The target is ribonuclease VapC from Hyphomicrobiales, possibly a single domain of the full protein. Its site is a mostly helical surface where aromatic and aliphatic side chains lie among charged residues and short loops.

Target sequence: MLLETTIISKFSPDKNEKPSDAVKAWFHEQGEADALYLSAITIAEVEKGMRSLHRRGVIERAKRLNAWLDFILESFGDRILNVDPIVARIAGAMEDMATAKGRHPRLGDVIIAATAKGYGLTVITENLKDFVPLGVAVDLPAVFKP

The starting design is an 87-residue minibinder: MTIAEAFKKFLTPFSKIVPKDIGEPLQEFIDSVEFPDDIDLDEVKEIYEEFFEVYKENMSDDEDDRDDLFNLKYFFTPFFNYLKRMQ

A model of the two together, with the target as the first chain:
């Protein structure tokens, strides 16, 4: 399973929204099965968010988010999937297909979806509407639903 | 990258995520530990358990500190699986 940025960010040092015990148990179970992956694009999205906080003067929150990003990098290791030329070609094909259907997907979402497709993974996301049109396997486990 | 380097890189950011009152004792623990290049997975588990105990000794009873404790536990699992693949 490839975790989209909003899913992994539930475990960030954000005090406004915390994962339920059911979500934590699900994460632990999938981690035991060695089934969890991240896209390198998720790293870029979190980095951008951290740097935006820093630029806006939210320095302590930016430092904590930076430390959390370092923690995630080490926790997942080789389970953080790169955008290689094969994935890049899949992304180009997905973007063209979406354009032909009158859609204008974010490039980041296209690359995440292409990464999942290239590795035979399901995208786990709360943003089903953004991923379903890209023709990738997409799911949101019941534990994430209110 | 060696298992020792990866393990230190795993522990160190956590000391900065948590409040300073907890993070300082955690960093002192990290600084006191030798991370030998030939560290094995049993030693990694032992050091992690001591680190986890240092956190518990310094944490408060509030929800944020309990959540950070669980995050440390839940992220150790994928990390430990990563170390197994490095061998």

Binder helix 1 lies against the target around F71, while binder helix 4 runs from the target's K18 and K24, past F11 and F27, to D34 and D78. All structures here are computed, and so is every verdict on whether a mutation helps binding, hurts it or leaves it unchanged; nothing is measured. Each step mutates the incumbent, the best design so far, and is compared with it.

## Step 1: K9->H and P13->I

With K9->H and P13->I in helix 1, the design is a poorer predicted binder. Binder H9 adds a hydrogen bond to target E74, which the lysine already touched. At binder position 13, isoleucine keeps the proline's contacts with target D70 and F71 but trades A67 for E74. Despite some gains elsewhere, binder F10 loses target S75, and binder F75 loses target S75 and F76. Those losses may outweigh the new bond, and the starting design stays.

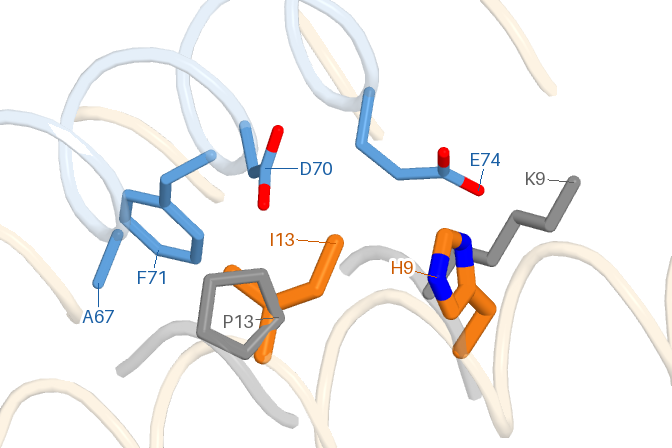
P13->I and K9->H beside target A67, D70, F71 and E74, with old side chains gray, new ones orange and target residues blue. The close-ups each come from a single predicted structure, whose polar contacts are dashed; the text counts only contacts that most of the models share.

## Step 2: Y74->Q and Y82->L

The helix 4 pair Y74->Q and Y82->L comes out far behind in the prediction. Binder Y74 rests against target K24, F27 and H28. Glutamine keeps F27, reaches F11 and hydrogen bonds to the K24 backbone, but gives up H28. At binder position 82, leucine keeps target G77 and loses D78. Either lost ring could be responsible, and neither mutation is kept.

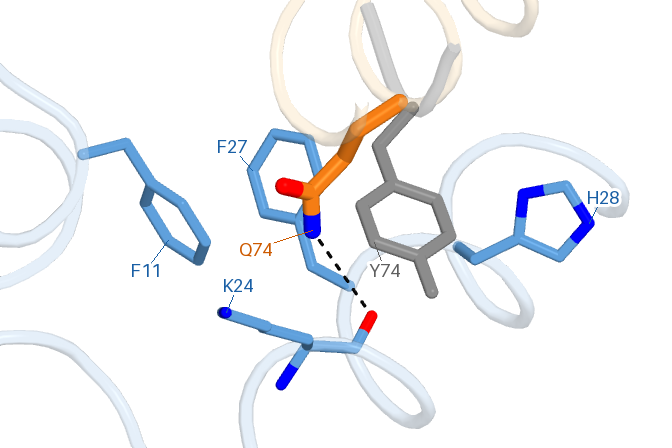
Y74->Q with target F11, K24, F27 and H28.

## Step 3: F79->L

On its own, F79->L in helix 4 makes the design far less likely to bind, by the model. Binder F79 lies against target S75, and their backbones share a hydrogen bond. The leucine variant cannot be placed reliably on the target. Since leucine offers the same backbone groups, the likely loss is the size or flat shape of the ring, whether at the interface or within the binder's own fold. F79 stays.

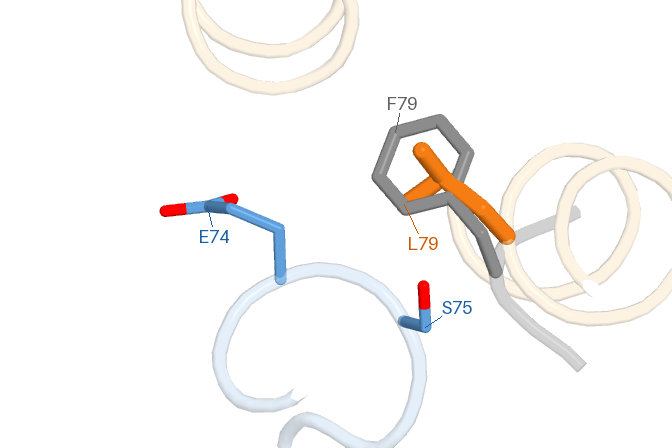
F79->L next to target E74 and S75.

## Step 4: F10->Y and F14->K

Combining F10->Y and F14->K in helix 1 gives a far poorer predicted binder. Both of the binder's phenylalanines touch target F71, and F10 also meets S75. The variant's position on the target is uncertain, so its contacts cannot be read. A hydroxyl and a charge are plausibly costly to bury against an aromatic ring, but their effects are not separated. Both are dropped.

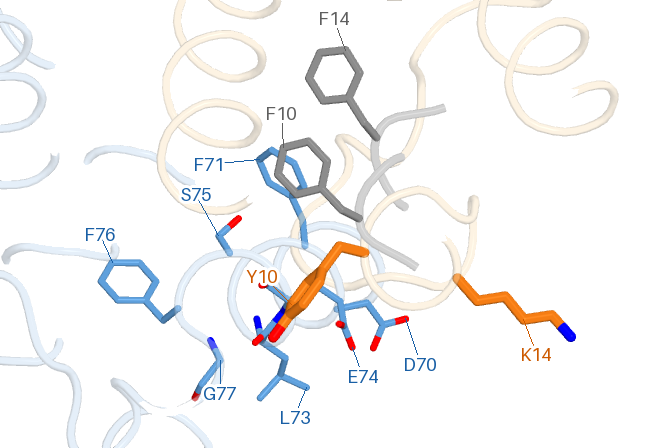
F10->Y and F14->K, laid onto the earlier design's pose, near target F71, E74 and S75.

## Step 5: F70->E and R85->E

The variant with F70->E and R85->E, both in helix 4, is greatly inferior by the score. Binder F70 only grazes target K24, whereas binder R85 forms salt bridges with target D34 and D78, despite sitting close to the target's positive R79. The model finds no dependable arrangement for the new complex. Glutamate at 85 would be expected to repel the aspartates, though losing F70 may also matter. The incumbent stands.

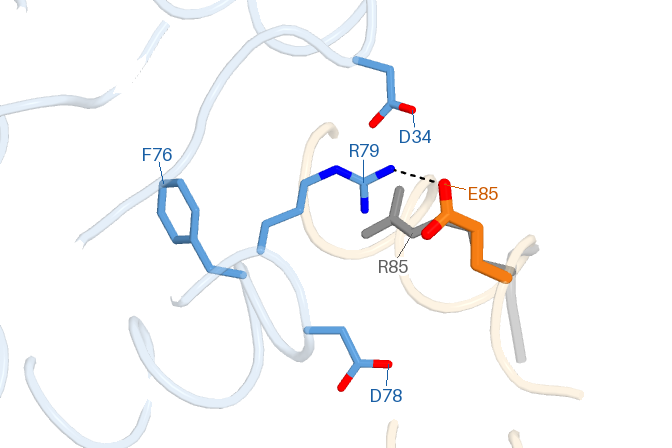
R85->E with target D34, D78 and R79.

## Step 6: F75->L and F79->Y

F75->L and F79->Y together leave the design far behind in the prediction. Binder F75, in helix 4, fills a largely hydrophobic pocket made of target I8, F11, F27, F71, I72, S75 and F76. The variant has no trustworthy placement. Leucine may underfill that pocket, but tyrosine also alters binder position 79, the neighbor of target S75 that proved sensitive in step 3. Neither is carried forward.

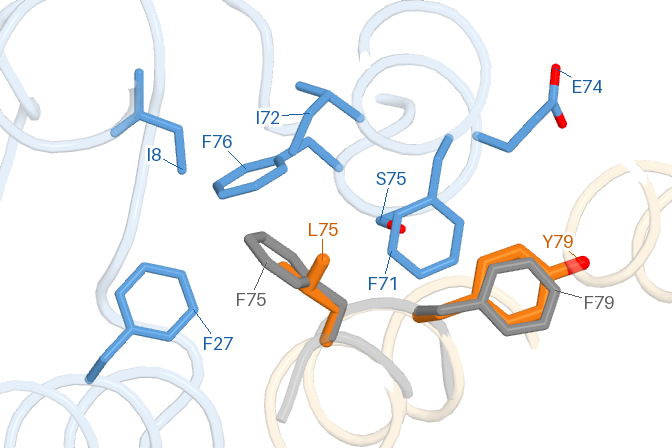
F75->L and F79->Y among target I8, F27, F71, I72, S75 and F76.

## Step 7: P13->E and F14->Y

By the model, binding is much less likely with P13->E and F14->Y in helix 1. Binder E13 still touches target D70 and F71, but loses A67 and brings its negative charge close to that of D70. Binder Y14 meets target F71 as the phenylalanine did. Elsewhere, binder N71 loses its hydrogen bond to the backbone of target F11. Charge repulsion is a plausible cause, though the added hydroxyl may contribute. Both mutations are discarded.

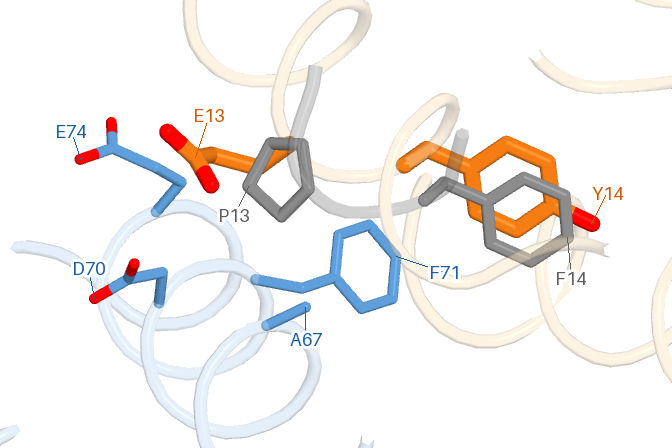
P13->E and F14->Y beside target A67, D70, F71 and E74.

## Step 8: D64->E and R85->F

Pairing D64->E with R85->F, at opposite ends of helix 4, yields a much poorer predicted binder. Binder D64 forms a salt bridge with target K18, and binder R85 with target D34 and D78. The variant is not docked with any certainty. Glutamate preserves its charge while phenylalanine cannot pair with aspartates, so position 85 is the likelier cause, without being isolated. The starting design remains the incumbent.

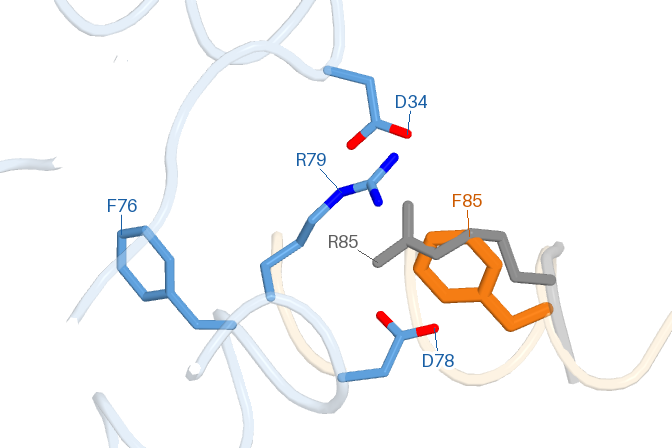
R85->F, laid onto the earlier design's pose, near target D34, D78 and R79.

## Step 9: K9->R and Y82->R

K9->R in helix 1 and Y82->R in helix 4 come out ahead in the prediction. Binder R9 lies against target E74, as the lysine did. Binder R82 keeps the tyrosine's contact with target G77 and gives up D78, but forms a salt bridge with E74 and a hydrogen bond to its backbone. Arginine's long, positive side chain is suited to both interactions. Binder F10 also gains contact with target E74, and binder F75 a backbone hydrogen bond to target S75. Both mutations enter the new incumbent.

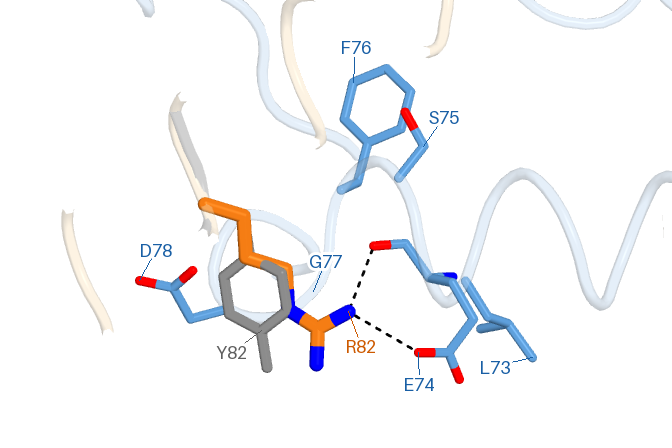
Y82->R along the target stretch from L73 to D78, including E74 and G77.

## Step 10: A6->H

The single mutation A6->H in helix 1 is superior by the score. Alanine hardly reaches target E74, while histidine lies against it and forms a hydrogen bond. Binder F79 also comes into contact with target E74. The gain probably comes from a side chain that is long enough to close the gap and can donate a hydrogen bond to the carboxylate. H6 is carried forward.

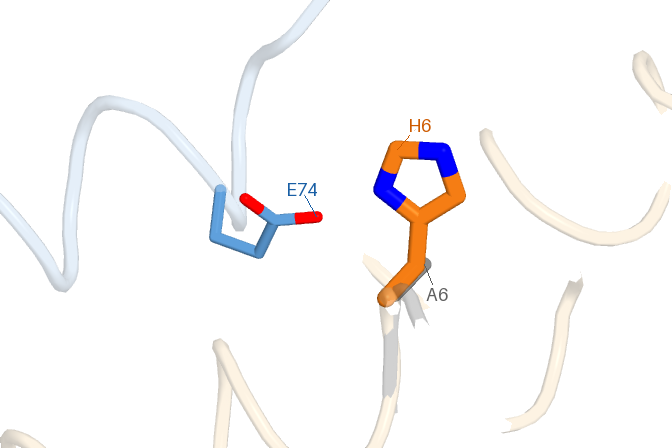
A6->H facing target E74.

## Step 11: R9->K

Reverting with R9->K leaves the design about level in the prediction. In the incumbent, binder R9 now has a salt bridge with target E74, and lysine makes the same one. Binder E63 also picks up a salt bridge with target K18, to no clear benefit. Either basic residue seems to serve at position 9, which suggests that R82 supplied most of the gain in step 9. The incumbent keeps R9.

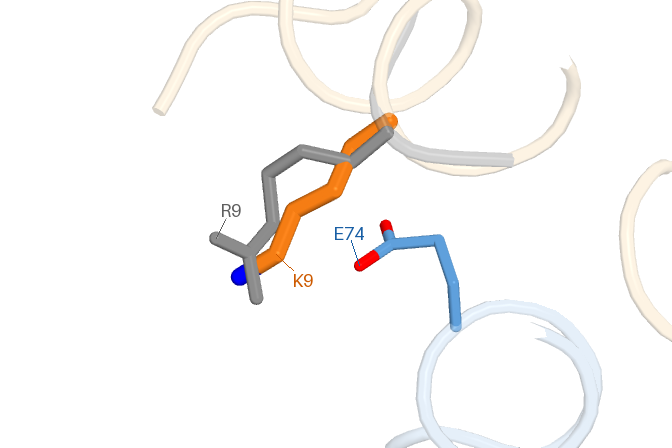
R9->K facing target E74.

## Step 12: H6->R and R85->Y

With H6->R in helix 1 and R85->Y in helix 4, the design falls far behind in the prediction. Binder R6 scarcely meets target E74 and lacks the histidine's hydrogen bond, so positive charge does not guarantee a contact here. Binder Y85 loses the salt bridges to target D34 and D78 and only brushes D34 and R79. Binder T77 also loses target G31, and binder F79 loses target E74. Polar anchors on both helices go at once, and the variant is set aside.

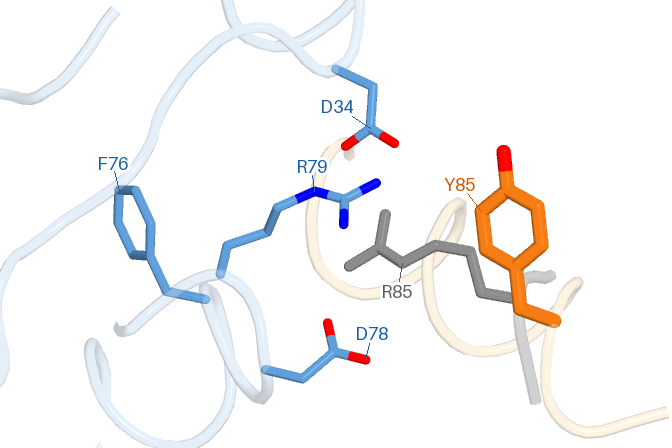
R85->Y with target D34, D78 and R79.

## Step 13: N71->M and P78->I

N71->M and P78->I, both in helix 4, produce a better predicted binder. Binder N71 by now has only marginal contact with target F11 and F71, and methionine remains marginal while also skimming W68. Binder P78 just grazes target S75, whereas isoleucine settles against F27, S75 and F76, extending the hydrophobic contact beside binder F75. Removing a proline may also steady the helix.

The improvement comes even though binder F75 and F79 lose their backbone hydrogen bonds to target S75 and binder T77 loses target G31. The contacts point to I78, but it is not tested alone. Both mutations join the incumbent.

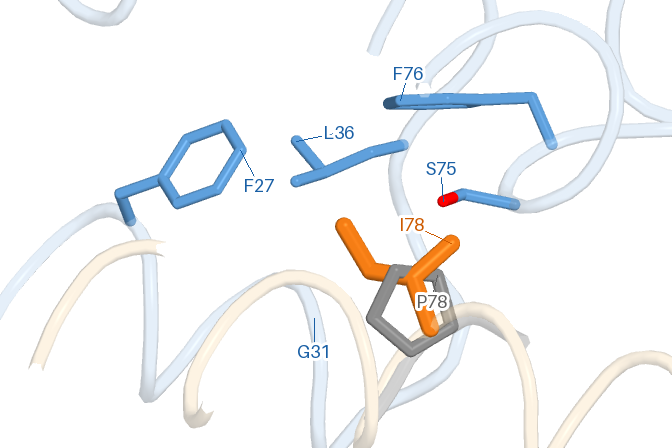
P78->I near target F27, S75 and F76.

## Step 14: N81->Y and R82->L

A design carrying N81->Y and R82->L in helix 4 is far less likely to bind, by the model. Binder Y81 keeps contact with target D34 but loses the asparagine's hydrogen bond to the G31 backbone. Binder L82 can make neither the salt bridge nor the hydrogen bond to target E74, and is only loosely in touch with that region. Binder F70 gains target K24, while binder Y74 loses target F27. The missing polar bonds probably explain the drop, and both mutations are rejected.

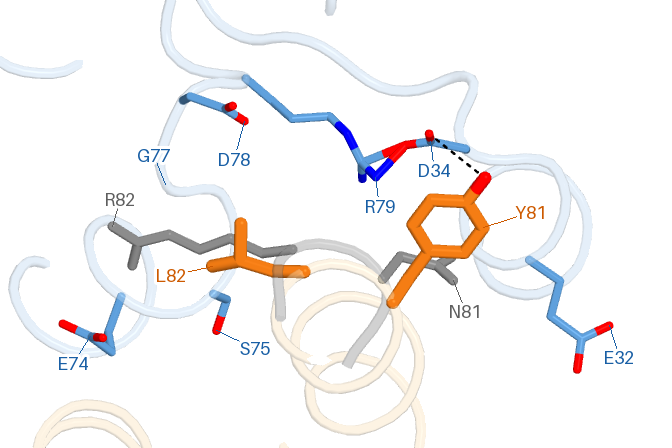
R82->L and N81->Y with target D34, E74, G77 and D78.

## Step 15: I17->F and M71->L

I17->F in helix 1 with M71->L in helix 4 is inferior by the score. Binder I17 nestles among target P13, A67, W68 and F71. Phenylalanine keeps P13 and W68 and adds a backbone hydrogen bond to target R64, but loses A67 and F71. Binder L71 makes firmer contact with target F11 than methionine did. The ring may fit this recess less well than a compact branched side chain, although the leucine could share responsibility. The incumbent is unchanged.

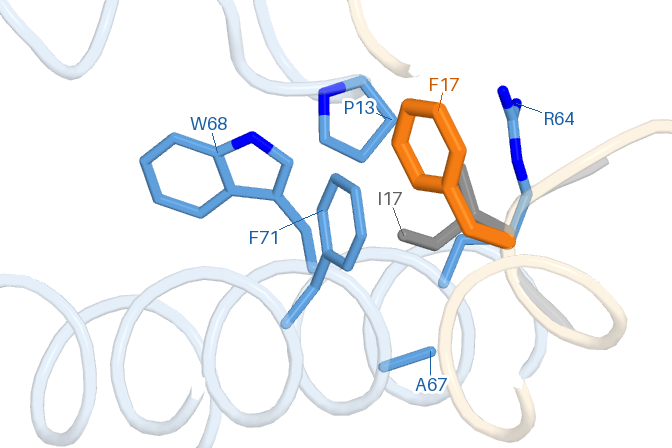
I17->F among target P13, R64, A67, W68 and F71.

## Step 16: F10->I

F10->I in helix 1 makes a poorer predicted binder. Isoleucine retains the contacts with target F71 and S75 and adds E74. Binder F75 gains a backbone hydrogen bond to target S75, and binder N81 bonds to the backbone of target E32. These contacts do not explain the decline; perhaps an aromatic ring fits better against target F71. F10 is retained.

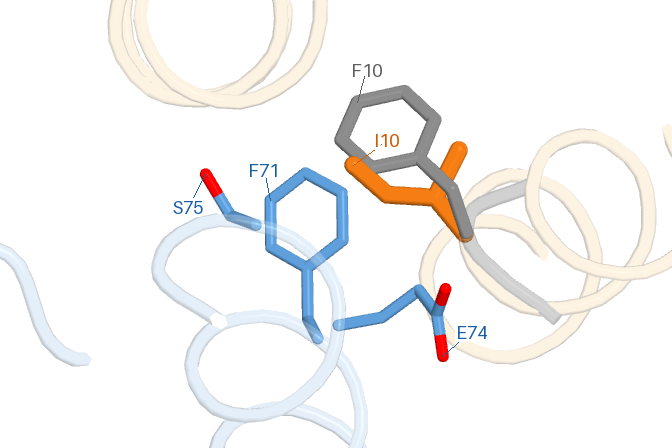
F10->I beside target F71, E74 and S75.

## What the predictions favor

The best design overall comes from step 13 and carries A6->H, K9->R, N71->M, P78->I and Y82->R. It is a far better predicted binder than the start, and its interface is modelled with confidence.

Final sequence: MTIAEHFKRFLTPFSKIVPKDIGEPLQEFIDSVEFPDDIDLDEVKEIYEEFFEVYKENMSDDEDDRDDLFMLKYFFTIFFNRLKRMQ

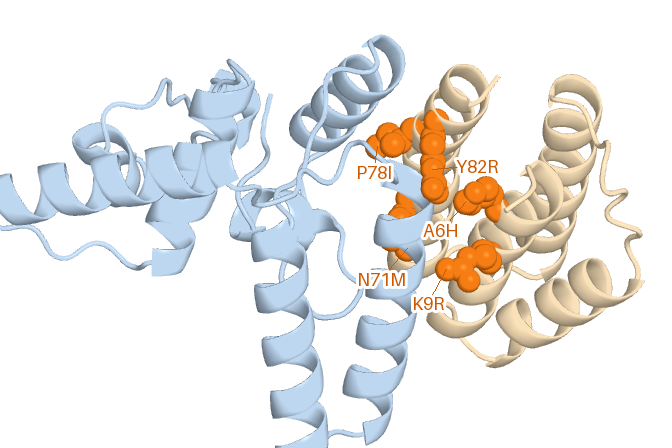
The final complex, with the target pale blue, the binder pale orange and side chains that differ from the start as orange spheres.

The predictions favor a hydrophobic center. Binder F75 fills the pocket lined by target F11, F27, F71 and F76, with binder Y74 and I78 alongside, while binder F10, P13, F14 and I17 cover target F71. Single mutations support phenylalanine over an aliphatic replacement at binder positions 10 and 79; the evidence for the other central positions comes from paired changes.

Around that center, the model prefers polar partners matched to the target. Target E74 is best served by histidine at binder position 6, lysine or arginine at 9, and arginine at 82. Binder R85 pairs with target D34 and D78, binder N81 bonds to the target G31 backbone, and binder D67 pairs with target K24.

The changes to avoid, on these predictions, are shrinking the central aromatics or making them more polar, placing an acid near target D70 or the D34 and D78 pair, and exchanging binder R82 or R85 for uncharged side chains, though most were tried only in combination.